Mutating a nanobody against a cyanobacterial protein

The target was a putative restriction endonuclease domain-containing protein from Cyanobacteriota.

Target sequence: MVVTVNNSLTLREFLQLPETKPRKEFIDGQIIPKPMPQGKHSTIQGDLVPAINASLKPQRIARAYPELRCTFGSRSLVPDVSVFLWENIPRDADGKVLNNFAIAPDWLIEILSPDQNQTKSVISYQLSVISYQLSDVSFKLKLF

Starting nanobody, numbered sequentially along the chain: EVQLVESGGGLVQAGGSLRLSCVASGIILSYSINAWYRQPPGNERDWVATIFVSKTKEADSVKGRFTVSRDNAKNTLYLQMNSLEPEDTATYYCWDMLNNIWGQGTLVTVSS

The two are predicted to dock like this:
Amino acid sequence: MVVTVNNSLTLREFLQLPETKPRKEFIDGQIIPKPMPQGKHSTIQGDLVPAINASLKPQRIARAYPELRCTFGSRSLVPDVSVFLWENIPRDADGKVLNNFAIAPDWLIEILSPDQNQTKSVISYQLSVISYQLSDVSFKLKLF
Amino acid sequence: EVQLVESGGGLVQAGGSLRLSCVASGIILSYSINAWYRQPPGNERDWVATIFVSKTKEADSVKGRFTVSRDNAKNTLYLQMNSLEPEDTATYYCWDMLNNIWGQGTLVTVSS
């Protein structure tokens, strides 16, 4: 489902709006609300993040984050899971991770619930999308 | 059918080299995190090397001697093992994280 707010919003203006529930994304001038997650979606997300981190974090290859706002180009997305190569994680001068990620994730995962088979697909991403299905839930995987 | 099939193991003299292969069918390796693990006789399975996107990392015990790589066109994961030592004797397994699937393993025996 697409909810259109006023035309003429810029990315900067969008980022000044308060965060909402459900979360909202900004794509090509459009504000797109995300559906609220349900049990199957949350189960897969909750299992996937620690599985990725168990594989990549101890060796400092990459790190996975749930529900992190990522702002890059003219977009601001909140992927279900985002994965960043270790060297791409934004940090301050003290090596502490920043709150704001203004960089595209290296791996972006969207979990699609069968209960959410609405017309979200009209949103055009200019990046490759790889879908993976596990049981009754589909994944969209993007490689940057 | 989804499976991973390792090959290339065998008996080799210390200081020698082997190249292990893991061919995947029913899945695409490059969409996932892939790794090699090994299980020495009577011991637990140990992490050897991981490949994710363009990044590789090898365990300290094999660093500089073993190299993990992937040929996406052949859907095949490789482990190049050089300067082999008797302590490298183990059954080597490939693993795909996204599908949580393991191969059957290939035995490597390094003699003194």

All structures and outcomes here were computed rather than measured, and real binding may differ.

The first candidate put phenylalanine in place of the nanobody's Tyr31, lysine in place of Thr50, tyrosine in place of Phe52 and arginine in place of Trp95. It was predicted to grip far less firmly than the starting design. Phe52 had nestled among the target's Leu56, Ile61, Ala62, Val83, Leu85 and Trp107. Added polarity may have suited that greasy patch poorly, but no reliable pose emerged.

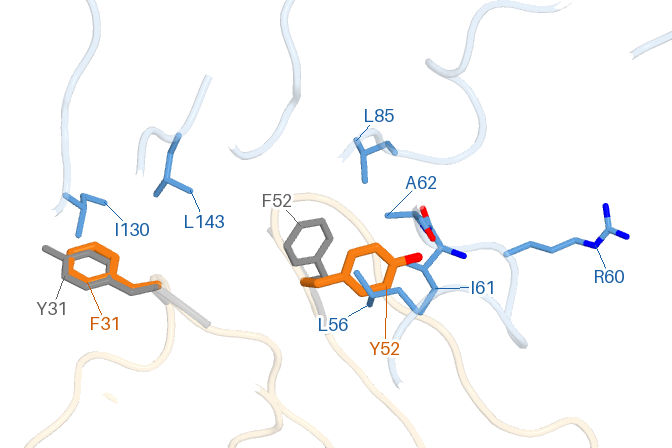
Tyrosine in place of Phe52 and phenylalanine in place of Tyr31, overlaid on the earlier pose, with old side chains gray, new ones orange and target residues, including Leu56 and Ile130, blue. Here and below, any dashes link polar atoms that lie close in one sampled model; only those that persist from model to model count as bonds in the text.

Lysine in place of Ile33, with tyrosine in place of Phe52, left a large predicted advantage with the starting design. Ile33, in CDR1, had touched the target's Ile52, Ser55, Leu56 and Trp107. Burying a charge there would probably be costly, though this candidate could not be placed confidently.

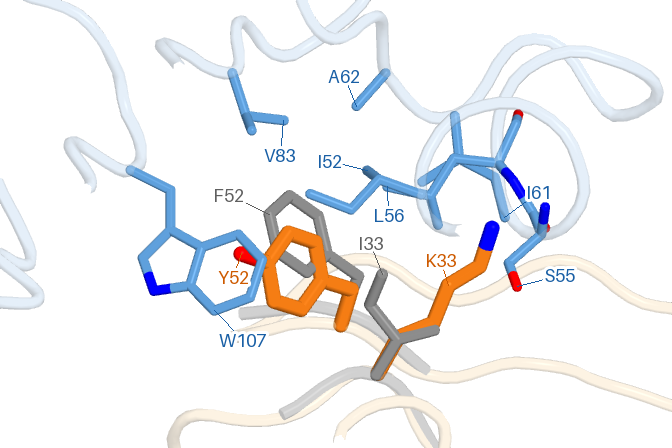
Lysine in place of Ile33 and tyrosine in place of Phe52, overlaid on the earlier pose near target Leu56 and Trp107.

With lysine in place of Tyr31 and arginine in place of Lys57, the nanobody was predicted to bind better, becoming the best design so far. Position 31 lost the target's Ile130, but Arg57 hydrogen-bonded to the target backbone at Arg60 as well as Gln59, and Leu98 gained the target's Trp107. These gains may have outweighed the loss.

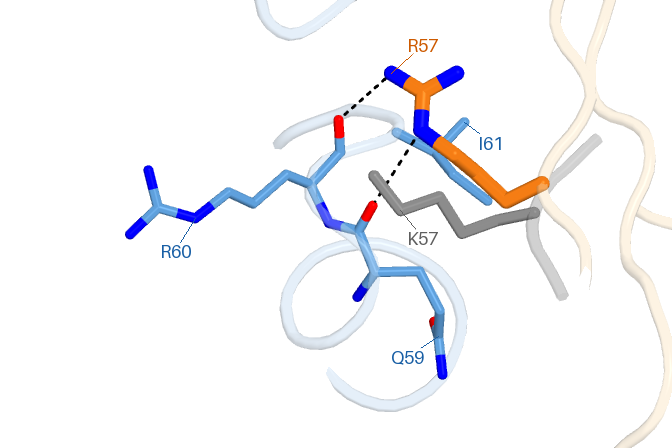
Arginine in place of Lys57, beside target Gln59, Arg60 and Ile61.

Next came lysine in place of Val53 and arginine in place of Lys55, and modelled binding deteriorated versus the best design so far. Lys53 gained a hydrogen bond to the target's Asp106 backbone, and Arg55 preserved a salt bridge to its Glu87, so the contacts did not explain the decline.

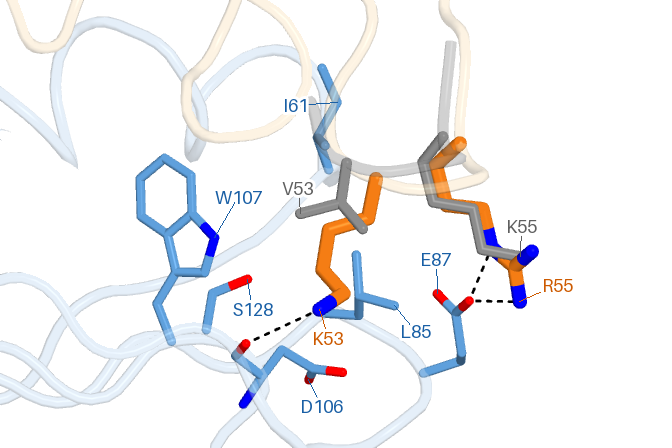
Lysine in place of Val53 and arginine in place of Lys55, near target Asp106 and Glu87.

For leucine in place of both Lys31 and Met97, arginine in place of Lys55 and alanine in place of Asn99, computed binding was tighter. Leu31 lay against the target's Ile130, Tyr132 and Leu141, a good chemical match for a nonpolar side chain. Leu97 added the target's Ala51, Arg55 its Ile61, and Ala99 and Ile27 its Leu134, while Ile28 formed a backbone hydrogen bond to its Tyr132. No mutation could be credited alone, and all four were carried forward.

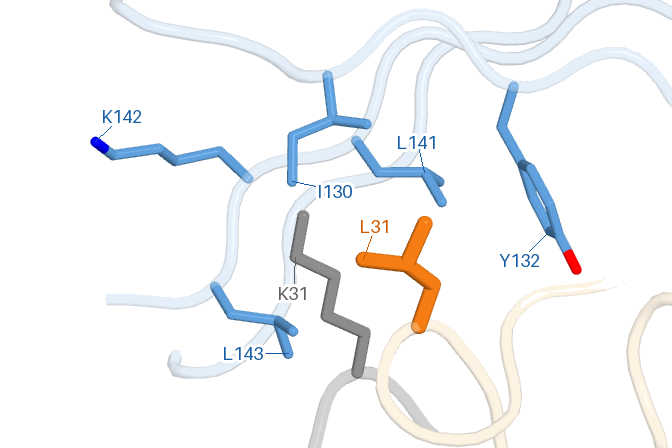
Leucine in place of Lys31, beside target Ile130, Tyr132 and Leu141.

Valine in place of Ile27, asparagine in place of Leu31 and threonine in place of Ile33 yielded a binder expected to grip less firmly than the best design so far. The pose moved, and these CDR1 positions kept only the target's Ile130 and Leu56. Smaller or more polar side chains probably covered the hydrophobic surface less well.

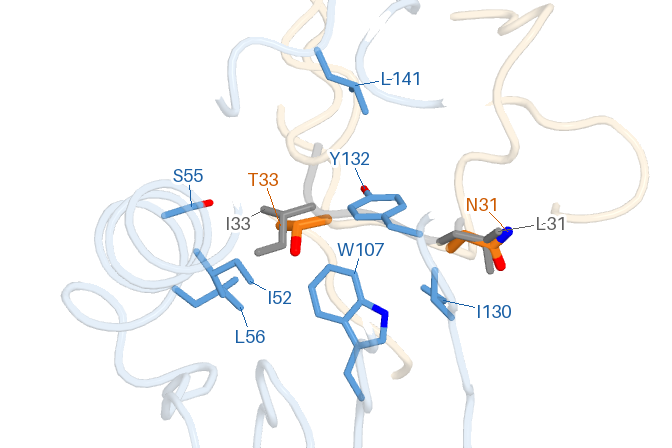
Asparagine in place of Leu31 and threonine in place of Ile33, near target Ile130 and Leu56.

With tyrosine in place of both Phe52 and Trp95, the predicted advantage stayed with the best design so far. The nanobody shifted, and Tyr52 retained only the target's Ile61 and Leu85. Tyrosine adds just a hydroxyl to phenylalanine, but that group may have been hard to accommodate in a nonpolar pocket.

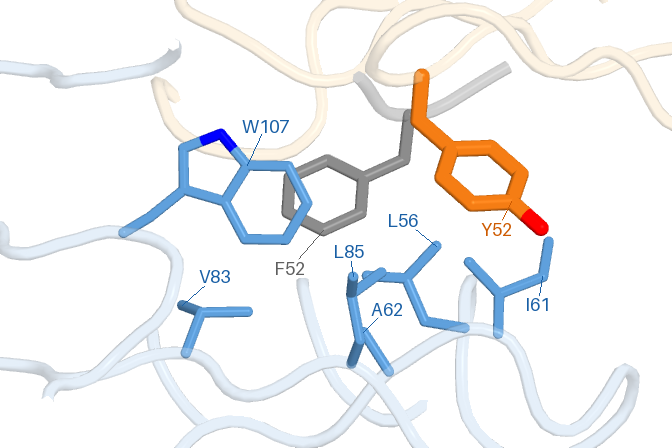
Tyrosine in place of Phe52, with target Leu56, Ile61, Leu85 and Trp107.

A candidate with methionine in place of Ile28 and histidine in place of Ser30 was predicted to bind about equally well, and was not kept. Met28 preserved the packing and hydrogen bond with the target's Tyr132; a backbone bond needs no particular side chain. Position 30 still only grazed the target's Leu143.

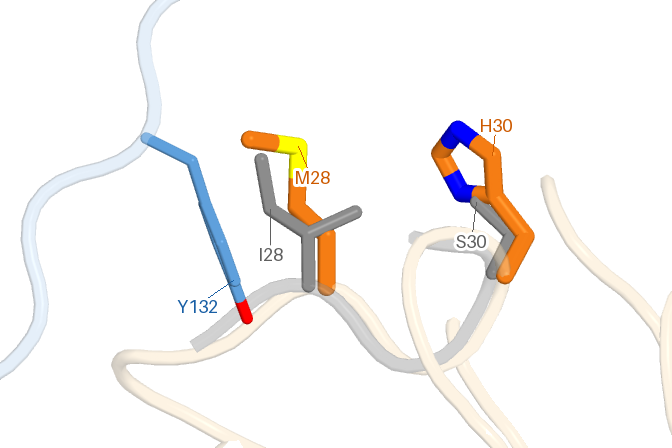
Methionine in place of Ile28 and histidine in place of Ser30, near target Tyr132.

With valine in place of Ile27, alanine in place of Val53 and isoleucine in place of both Arg55 and Leu98, modelled binding deteriorated. Leu98, in CDR3, had rested against the target's Leu48, Trp107, Tyr132 and Phe139, whereas isoleucine, the same size but differently branched, hardly reached that surface. The pose moved and the Ile28 hydrogen bond disappeared, so several losses may have contributed.

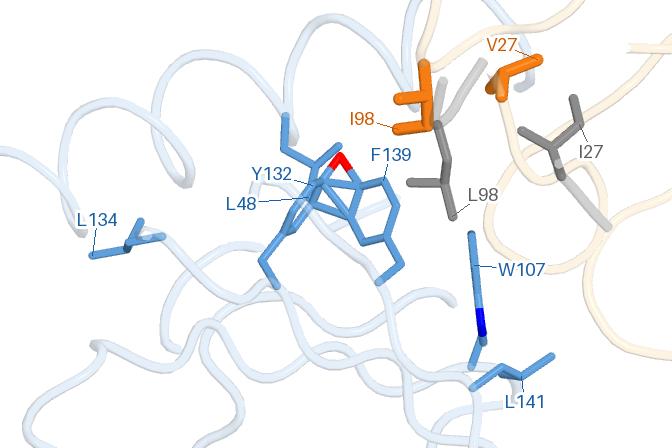
Isoleucine in place of Leu98 and valine in place of Ile27, near target Leu48, Tyr132 and Leu134.

Leucine in place of Ile28 and tyrosine in place of Phe52 gave much weaker computed binding. In an altered pose, position 28 let go of the target's Tyr132, and Tyr52 again held only its Ile61 and Leu85. Disturbing CDR1 and CDR2 together may explain the size of the drop.

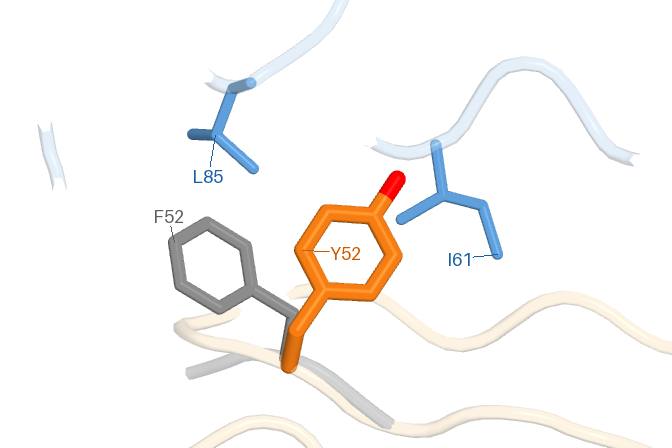
Tyrosine in place of Phe52 near target Ile61 and Leu85, with the earlier binder overlaid on the new pose.

Aspartate in place of Ile27, glycine in place of Ser30 and serine in place of Leu97 yielded a far looser predicted grip. Asp27 lost the target's Leu134, Ser97 gave up close packing with its Ala51 and Ile52, and the nanobody shifted. Short polar groups were probably poor partners for these nonpolar residues.

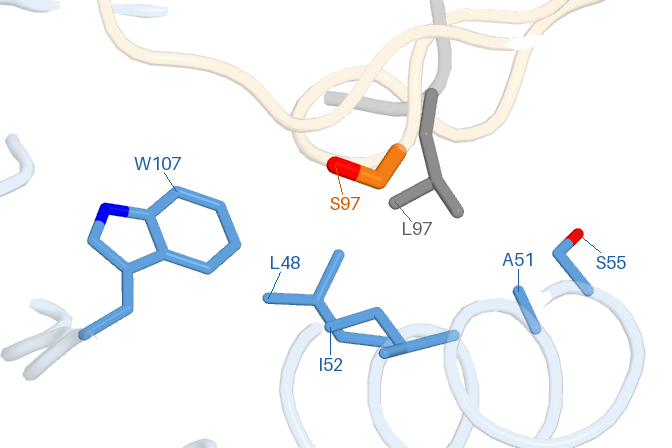
Serine in place of Leu97, near target Leu48, Ala51 and Ile52.

Leucine in place of both Ser32 and Phe52 left the best design so far well ahead in predicted binding. Ser32 had only brushed the target's Trp107, while Phe52 had occupied the pocket beside it. Crowding or loss of the ring could have been responsible, but there was no dependable pose to inspect.

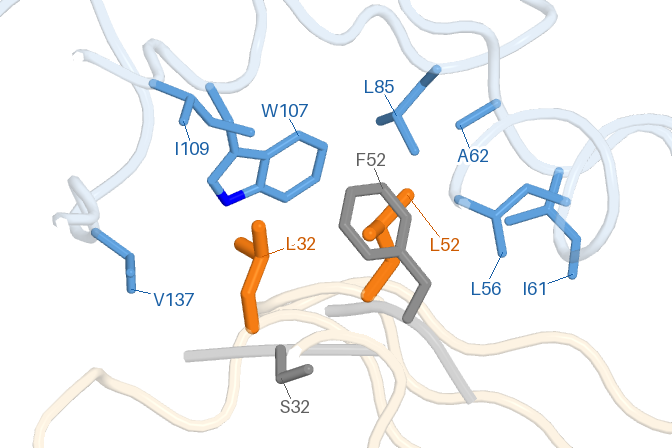
Leucine in place of Ser32 and Phe52, near target Leu56, Ile61 and Trp107.

With valine in place of Ile33, arginine in place of Val53 and serine in place of Thr56, the candidate was predicted to bind better and became the best design so far. Val53 had scarcely reached the target's Leu143. The longer arginine lay against the target's Leu143 and Asp106 and hydrogen-bonded to its backbone at Asp106 and Phe144. That plausibly helped, though it was not tested alone. Val33 kept the target's Leu56 and Trp107 but lost its Ile52, and position 56 made no lasting contact either way.

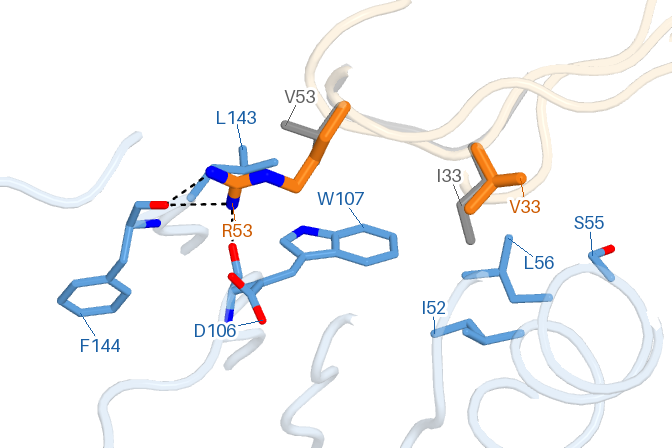
Valine in place of Ile33 and arginine in place of Val53, near target Leu56, Asp106 and Phe144.

With glutamate in place of Ser30 and tyrosine in place of Phe52, modelled binding declined. Position 30 remained at the fringe, while Tyr52 lost the target's Val83 and Thr50 lost its Ile61. The hydroxyl again seemed unwelcome, although it was never tried alone.

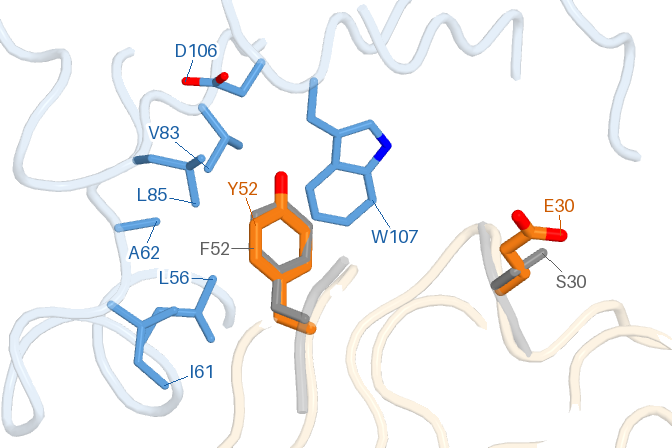
Tyrosine in place of Phe52 and glutamate in place of Ser30, with target Ile61, Val83 and Trp107.

For tyrosine in place of Leu31, methionine in place of Arg53, threonine in place of Arg57 and histidine in place of Trp95, computed binding was essentially unaltered, and none was kept. Both arginines' hydrogen bonds vanished, as did contact with the target's Ser55, yet positions 31, 53 and 57 retained their packing partners. Packing may therefore have mattered more than those bonds.

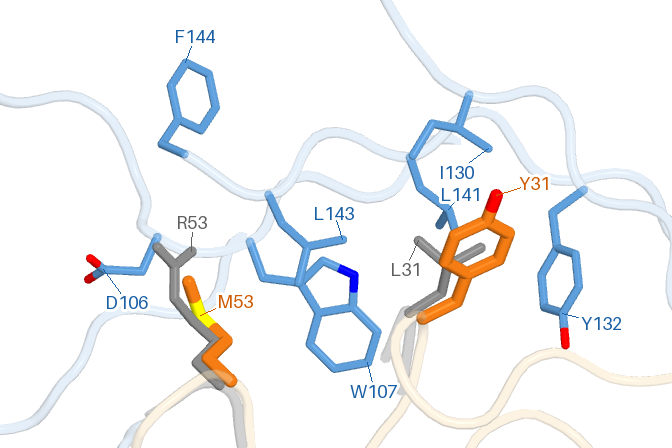
Tyrosine in place of Leu31 and methionine in place of Arg53, near target Tyr132, Asp106 and Leu143.

Tyrosine in place of Thr50, valine in place of Phe52 and leucine in place of Arg55 yielded a binder expected to grip far less firmly. All three original residues had touched the target's Ile61. The new pose was uncertain, but valine probably underfilled the pocket, and leucine could not form a salt bridge with the target's Glu87.

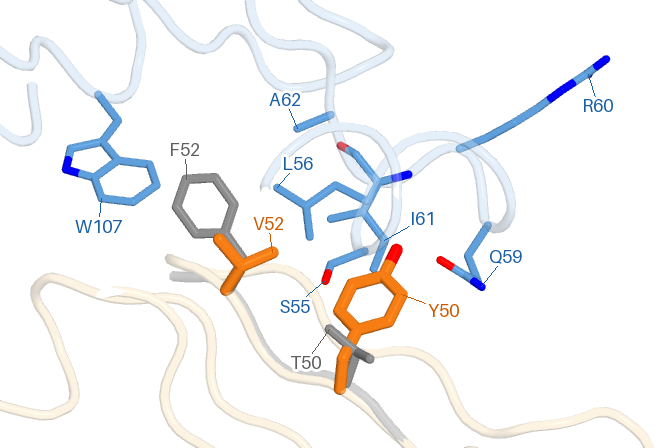
Valine in place of Phe52 and tyrosine in place of Thr50, overlaid on the earlier pose near target Leu56 and Ile61.

With isoleucine in place of Val33, valine in place of Arg53, lysine in place of Arg57 and phenylalanine in place of Leu97, the predicted advantage went to the best design so far. Phe97 added the target's Leu48, Ala51 and Trp107, but both arginines' hydrogen bonds were gone, and Ile28 and Leu31 lost the target's Tyr132. The local gain apparently did not repay those losses.

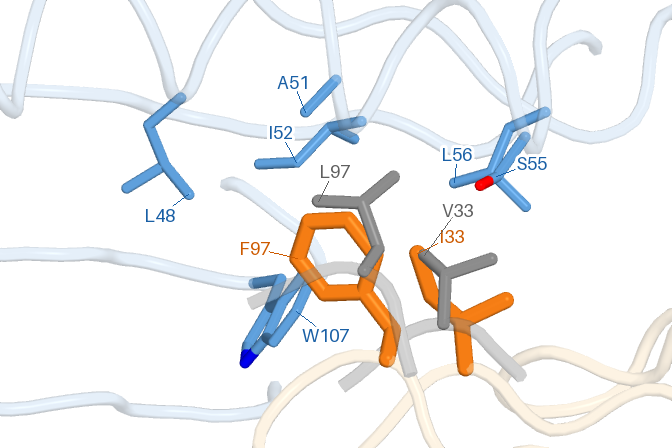
Phenylalanine in place of Leu97 and isoleucine in place of Val33, near target Leu48, Ile52 and Trp107.

A candidate with serine in place of Arg55, tyrosine in place of Arg57, valine in place of Leu97 and methionine in place of Leu98 was predicted to bind far worse. Ser55 lost the salt bridge and packing, Tyr57 lost the hydrogen bond, and Met98 exchanged the target's Tyr132 for its Leu141. Phe52 also parted from the target's Ile61, suggesting that CDR2 had loosened.

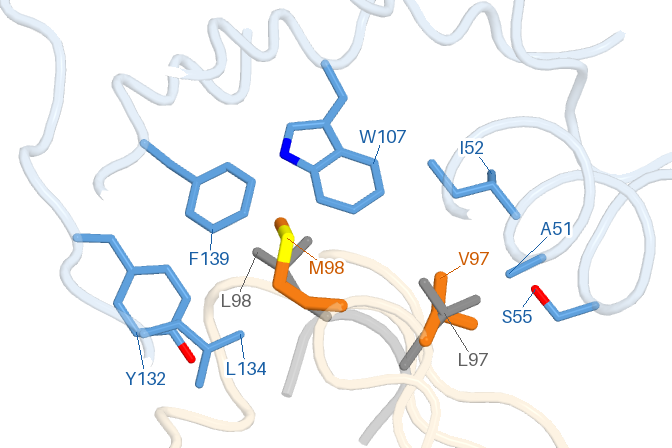
Methionine in place of Leu98 and valine in place of Leu97, near target Ile52, Trp107 and Phe139.

The best design overall carried Leu31, Val33, Arg53, Arg55, Ser56, Arg57, Leu97 and Ala99. It was predicted to bind far better than the starting nanobody, with a confidently modelled interface.

Final sequence: EVQLVESGGGLVQAGGSLRLSCVASGIILSLSVNAWYRQPPGNERDWVATIFRSRSREADSVKGRFTVSRDNAKNTLYLQMNSLEPEDTATYYCWDLLANIWGQGTLVTVSS

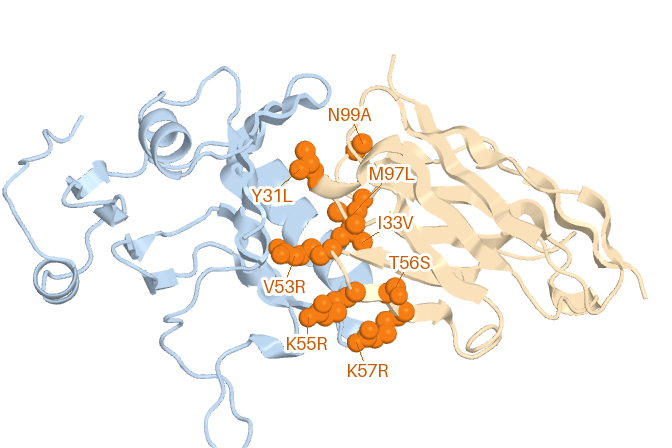
The final complex, with the target pale blue, the nanobody pale orange and side chains that differ from the start as orange spheres.

The predictions favored broad nonpolar coverage of this target. At its center was the binder's Phe52, in the pocket around the target's Leu56, Val83 and Trp107; every candidate that replaced it fared worse, though always alongside other mutations. They also favored leucine, or perhaps tyrosine, at binder position 31, aliphatic residues at 27 and 33, leucines at 97 and 98, and a backbone hydrogen bond from position 28 to the target's Tyr132.

Around that core, the predictions favored a positive charge at binder position 55, facing the target's Glu87, and side chains able to pack at 53 and 57, where arginine served but appeared replaceable. They argued against polar residues at 27, 33 and 97, a hydroxyl or a smaller side chain at 52, and combinations that pulled CDR1 away from the target's Tyr132.